# A minibinder against gamma-glutamyl-gamma-aminobutyrate hydrolase

Target, the gamma-glutamyl-gamma-aminobutyrate hydrolase of Simiduia: MRRPVIAITAETLDKTKGADTTRYYQVMAKYVAPVAEIMGALPLIVPPLADKLDRETLLASVDGILLTGGVSNIEPHHYQGGASYAGCPHDPARDATVLPMIKDIVQRGIPLFGICRGFQEMNVAYGGDLFQQLHVEADFALHNTTVDFDAPADGLYADVHDLNLAQGGLLARIANGPVQKVNSIHGQGIKTLGAGLQVEGTAPDGLIEAFSVTDAKQFALAVQWHPEWKPANNPLYMAMWQAFKTAAETYAANRG

Starting binder, 63 residues: KYTRKELDALAIYYADEYTGNAYEAYKIIDTDDYYEIIISDDADDADDIDLEDNEYMSMTLPK

A model of the two together, with the target as the first chain:
Amino acid sequence: MRRPVIAITAETLDKTKGADTTRYYQVMAKYVAPVAEIMGALPLIVPPLADKLDRETLLASVDGILLTGGVSNIEPHHYQGGASYAGCPHDPARDATVLPMIKDIVQRGIPLFGICRGFQEMNVAYGGDLFQQLHVEADFALHNTTVDFDAPADGLYADVHDLNLAQGGLLARIANGPVQKVNSIHGQGIKTLGAGLQVEGTAPDGLIEAFSVTDAKQFALAVQWHPEWKPANNPLYMAMWQAFKTAAETYAANRG
Amino acid sequence: KYTRKELDALAIYYADEYTGNAYEAYKIIDTDDYYEIIISDDADDADDIDLEDNEYMSMTLPK
């Protein structure tokens, strides 16, 4: 069996020095490592080329797609969300690349995994919308972990937040119980779930943290947390990567 | 409004997401209208960030 090919969507990164700004396209190593090492797949990085990206050739060439997290937020005009707050970080090139192809990915049966920003992108592509500032919304906690200056990333990504799994969903079938512990690092969240999506998990405050695409023929899962962070340390994260691997291998075996 | 502890946590998160290193130097500028977080991968610490001589990324948070 040939190795599955997994496309990983990049983000725009602008670095400034004096008056000069240089643009990079990047994917963080933490997203690449599970694809290569857990899935045994070939990772391919897809730059956010919008209308210059040959989507037909891309989608004919891959066996799964991973939509990564990132620090930028989707521009609110994509979900009728009004104006952004001043200085809100955006990545218009990523929005224009990813949002239009999500439904095509699912319609082709290509396995699709959305993480954090990718979770929000999948919701918006299905007609949902977002809270722009969870910490301002009166009924939601700030979804961040406590800073540990001696081990800041491990503190930020600590799996200490409760997740209640929906019965009968994909996550409930692969998890070892109906309540799980996950990390939580996000400033935006789902306000209205898109049509054709079904809830897979919620936080205790009611915020939707996971969903799947109801009529997808293959794995089409989105999660607000970061299962890419040290996934060997969390049985749920490992199970999620293994489920995505199995779907990608099945797709690879069947495409002609 | 963010507490300083919350601002530090967000800056460390953004440092990790921008650079892959949560220990990168950052500073937080408290302006009249917003907070600005500046992250540099080529400065030694926050006091050494020089916007003319260092590469940096920045974002803002509302007040």

The binder's first helix lies along target V147, F149, P152, L156 and I185, and reaches target K30, Y157 and V71. Its third strand and nearby loops meet target K15 to G18 and the loop from Y85 to P89.

All structures and changes in binding described here come from prediction, not measurement. Each step mutates the binder and is compared with the parent sequence, the best design up to that point.

## Step 1: E to K at position 17, E to I at position 55

The pair is predicted to impair binding, and the parent sequence stays. Binder E17 forms a salt bridge with target K30 and a hydrogen bond with target Y157, while binder E55 rests on target K17. The variant cannot be placed reliably, so its contacts are unknown, but a lysine facing K30 would plausibly turn attraction into repulsion.

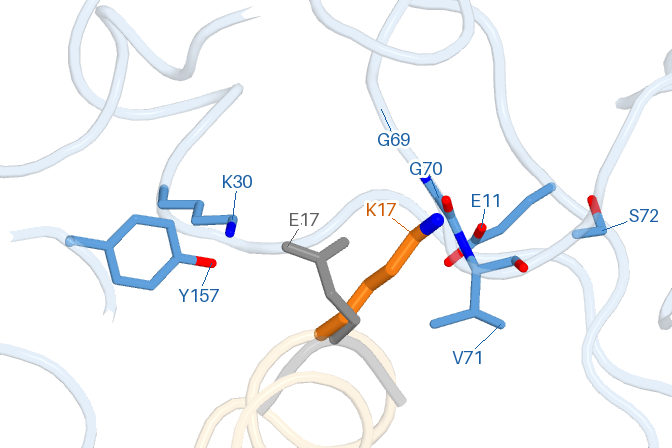
E to K at position 17, overlaid on the parent's pose near target K30, V71 and Y157, with the old side chain gray, the new one orange and target residues blue. Here and below, any dashes link polar atoms that lie close in one sampled model; the description keeps to bonds found in a majority of the models.

## Step 2: L to Y at position 10, Y to L at position 18

The modelled interaction gets stronger, and both mutations are carried forward. Binder L10 only grazes target N144, whereas the longer tyrosine packs against target I185 and hydrogen-bonds to the backbone of target H186. Binder L18 preserves the tyrosine's contacts with target L13 and V71 and its backbone hydrogen bond to target Q26. Elsewhere, binder E17 gains a hydrogen bond to target Y31, and binder Y34 settles on target A86 and G87. The new reach at position 10 is a plausible cause, though neither mutation is tested alone.

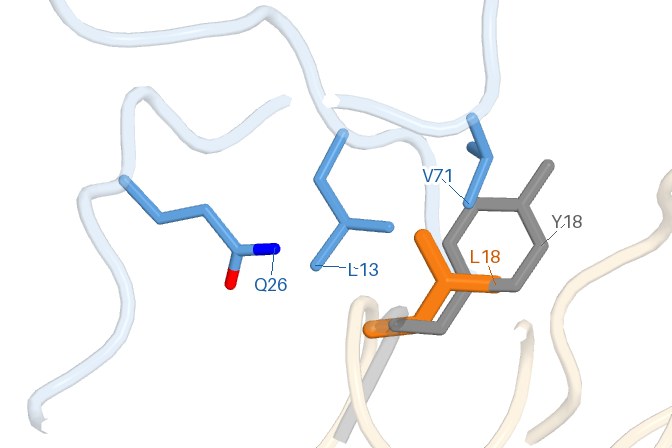
Y to L at position 18, with target L13, Q26 and V71.

## Step 3: L to V at position 18, E to G at position 52

These mutations are predicted to be damaging and are dropped. No dependable pose emerges. Valine may be too short to span target L13 and V71 as leucine does, while glycine may loosen a binder loop that only brushes target K17 and G18.

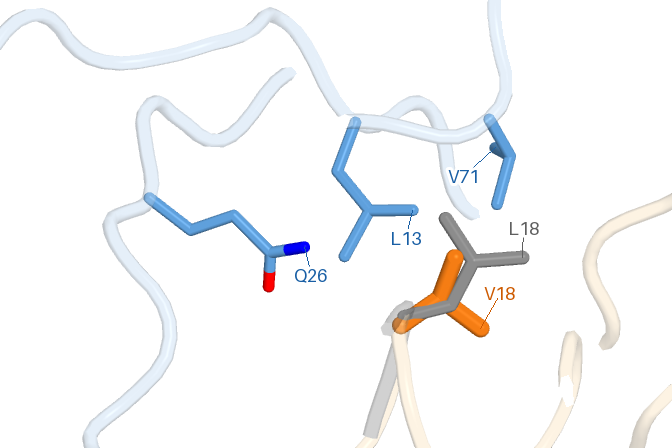
L to V at position 18, with target L13, Q26 and V71.

## Step 4: Y to N at position 23, M to V at 57, S to T at 58, M to S at 59

The set is predicted to stabilize the complex greatly and gives the new parent sequence. Binder V57 retains the methionine's packing on target L13 and K15, and position 58 still has no lasting contact. Binder N23 largely withdraws from target P152, as does S59 from target V71 and P89, while binder D16 gains packing on target Y157. These contacts hardly explain so large a gain. Valine and threonine favor strands and may steady the binder's third strand.

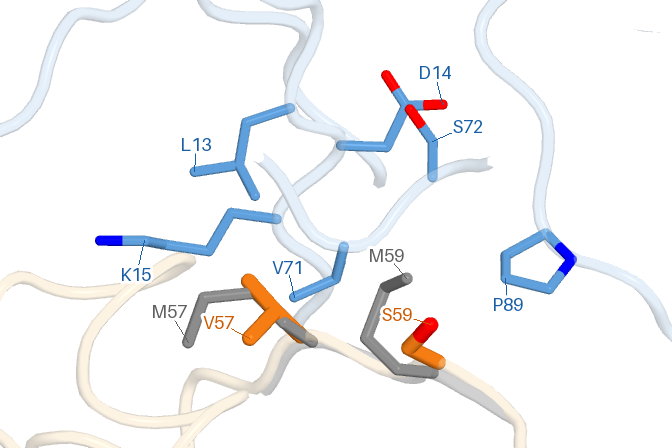
M to V at position 57 and M to S at position 59, with target L13, K15, V71 and P89.

## Step 5: E to D at position 6, D to E at 16, L to P at 18, Y to W at 56

The modelled interaction gets much weaker, so the parent sequence stands. Binder D6 no longer reaches target L142, and E16, despite keeping its charge, loses the bonds to target K30 and Y157. Proline at 18 keeps the backbone bond to target Q26 but gives up packing on L13 and V71, and may distort the helix. Binder W56 holds target T16 just as tyrosine does, so the loss probably arises in the helix.

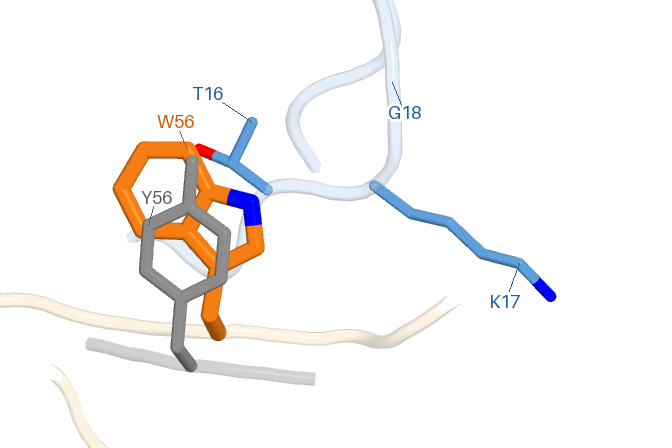
Y to W at position 56, with target T16, K17 and G18.

## Step 6: K to E at position 5, Y to F at position 14

This pair is predicted to improve binding and joins the parent sequence. Binder position 5 remains at the fringe, near target V147, and F14 packs on target V71 as tyrosine does. A ring without a hydroxyl may suit that nonpolar neighbor, but the contacts show no clear cause.

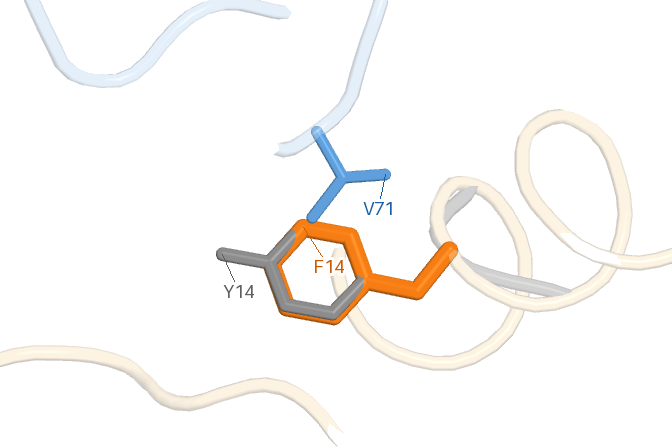
Y to F at position 14, with target V71.

## Step 7: E to L at position 6, A to G at 9, N to Q at 23, E to D at 52

The combination is predicted to destabilize the complex and is set aside. Binder L6 trades target L142 for N144, and G9 brushes less of the target than alanine does. Positions 23 and 52 keep their contacts. Binder I12 loses target V147 and binder Y13 loses target Y157, perhaps because glycine makes the helix less firm.

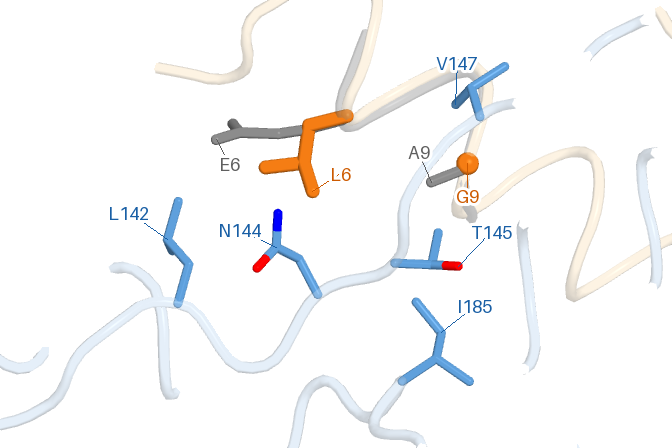
A to G at position 9 and E to L at position 6, with target L142, N144, V147 and I185.

## Step 8: E to L at position 36, D to N at position 53

Both together are predicted to be tolerated, with no clear gain, and the parent sequence is retained. Binder position 36, in the second strand, makes no persistent contact with either side chain. Position 53 only skims target K17, charged or not.

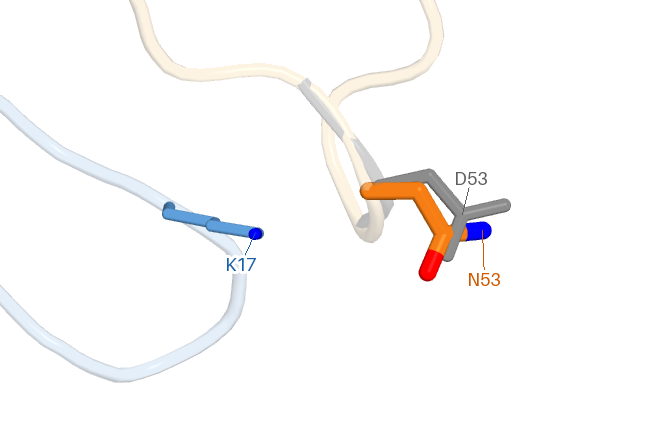
D to N at position 53, with target K17.

## Step 9: A to V at position 43, D to N at position 53

Here the modelled interaction weakens, and neither mutation is kept. Binder N53 again skims target K17, and position 43 stays off the interface. Yet binder D41 loses its salt bridge to target K15, and binder E55 its packing on target K17. Since N53 is tolerated in step 8, the bulkier valine is the likelier cause, possibly by reshaping its loop.

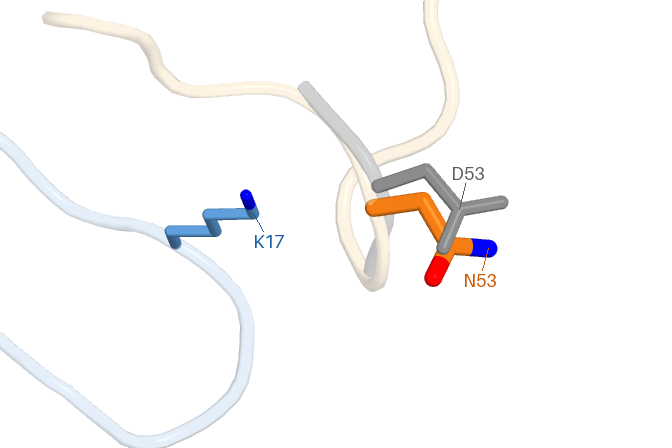
D to N at position 53, beside target K17.

## Step 10: Y to L at position 10, D to F at position 16

The mutations are predicted to impair binding and are discarded. Leucine at 10 gives up the hold on target I185 and H186. Binder F16 packs broadly against target M28, K30, A153, Y157 and W229, but cannot make the aspartate's salt bridge or hydrogen bond. The added nonpolar contact apparently does not repay the combined losses.

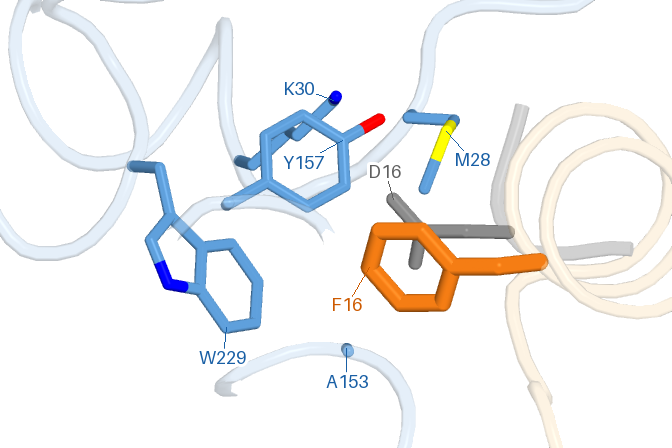
D to F at position 16, with target M28, K30, A153, Y157 and W229.

## Step 11: D to S at position 45, T to S at position 60

Predicted binding is essentially unchanged, and the parent sequence stays. Binder position 45 has no regular target partner. Serine at 60 keeps the hydrogen bond to the backbone of target G87 but loses threonine's packing there, suggesting that the methyl group is dispensable. Binder I12 also slips off target F149.

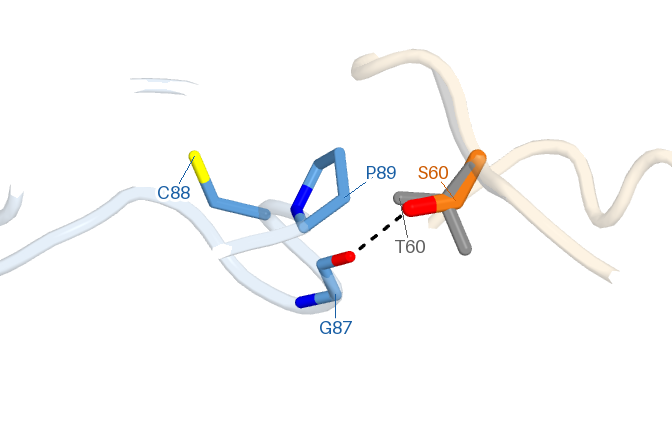
T to S at position 60, with target G87, C88 and P89.

## Step 12: Y to G at position 34, E to D at position 52

This variant is predicted to destabilize the complex and goes no further. Glycine removes the ring that covers target A86 and G87, although binder D33 moves onto A86. Position 52 stays peripheral, so the missing ring, or a more flexible loop, is the more likely explanation.

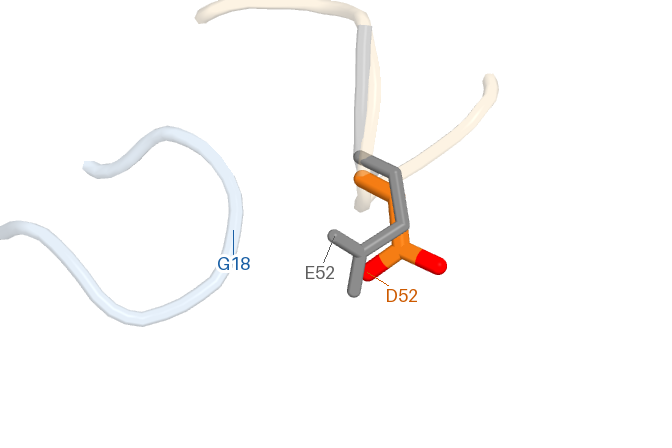
E to D at position 52, with target G18.

## Step 13: E to Y at position 5, E to Q at 17, E to Q at 55, Y to F at 56

The set is predicted to be severely damaging and is not adopted. Binder Y5 gains packing and a hydrogen bond at target V147, and F56 keeps its hold on target T16. However, binder Q17 loses the salt bridge to target K30 and exchanges target Y31 for Y157, while Q55 loses a salt bridge to target K15. Glutamine preserves size but not charge, which points to the lost ion pairs.

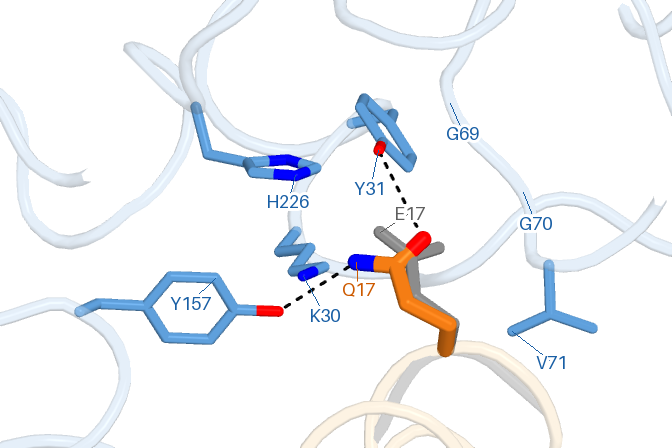
E to Q at position 17, with target K30, Y31, V71 and Y157.

## Step 14: E to R at position 6, E to F at 17, L to V at 18, E to W at 52

The modelled interaction weakens sharply, and the parent sequence remains. Binder R6 adds contact with target H135, and W52 rests on target G18. Binder F17 packs against target E11, M28, G70 and V71 but forfeits the bonds to K30 and Y31, while V18 loses target V71 and Q26. Binder Y10 and Y13 also lose contacts, suggesting that the helix sits differently.

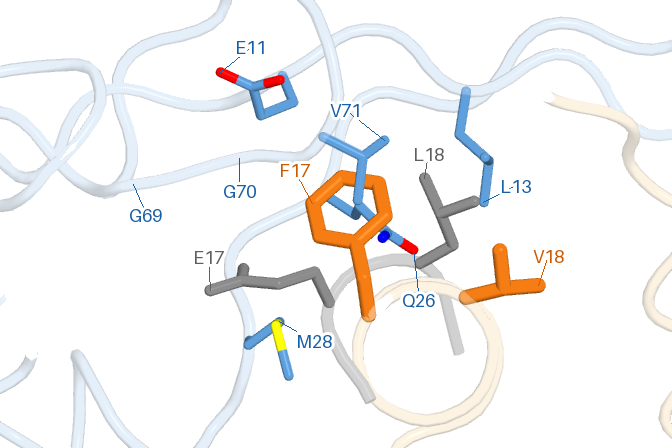
E to F at position 17 and L to V at position 18, with target E11, L13, Q26, M28 and V71.

## Step 15: Y to H at position 2, A to R at 9, Y to F at 13, N to Q at 23

These mutations are predicted to impair binding greatly and are not kept. Binder H2 lets go of target H135 and L142. Binder F13 still packs on target L156 and I185, but loses Y157 and, lacking a hydroxyl, the hydrogen bond to H226. Binder Q23 stays on target P152. Binder R9 reaches target T146 and F149, yet its bulk may displace the helix, since binder E6, Y10 and I12 all lose contacts.

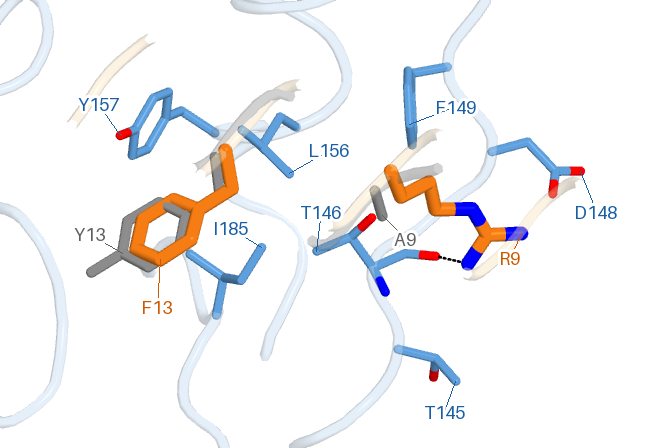
Y to F at position 13 and A to R at position 9, with target T146, F149, L156, Y157 and I185.

## The resulting design

The best design combines steps 2, 4 and 6. It is predicted to bind far better than the starting binder, with a confidently modelled interface.

Final binder: KYTREELDAYAIYFADELTGNANEAYKIIDTDDYYEIIISDDADDADDIDLEDNEYVTSTLPK

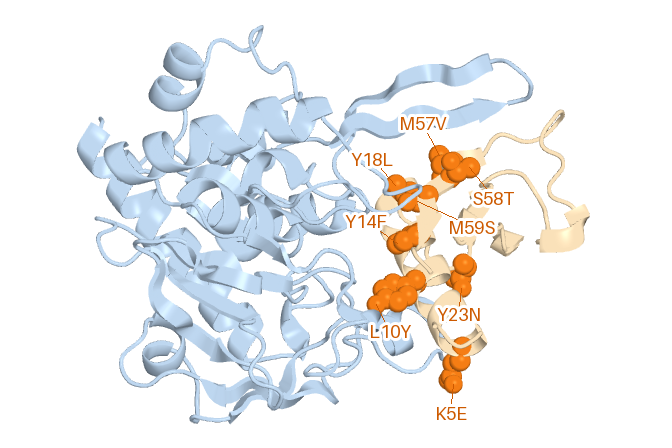
The final complex, with the target pale blue, the binder pale orange and side chains that differ from the start as orange spheres.

## What the target wants

Because mutations come in groups, preferences at single positions remain inferences. The predictions favor an interface carried by the binder's first helix. Tyrosines at 10 and 13 combine packing around target I185 with hydrogen bonds to target H186 and H226. Binder I12 covers target V147, F149 and P152, while F14 and L18 supply nonpolar surface for target V71. Aspartate at 16 and glutamate at 17 pair with target K30.

Outside the helix, the predictions favor tyrosine at 2 against target H135, a ring at 34 over target A86 and G87, and acids at 41 and 55 near target K15. The third strand does well with V57, T58 and S59, and a hydroxyl at 60 for target G87.

They disfavor replacing the acids at 16 and 17, even conservatively, as well as valine or proline at 18, glycine or arginine at 9, and valine at 43. Extra packing does not appear to compensate for lost salt bridges and hydrogen bonds.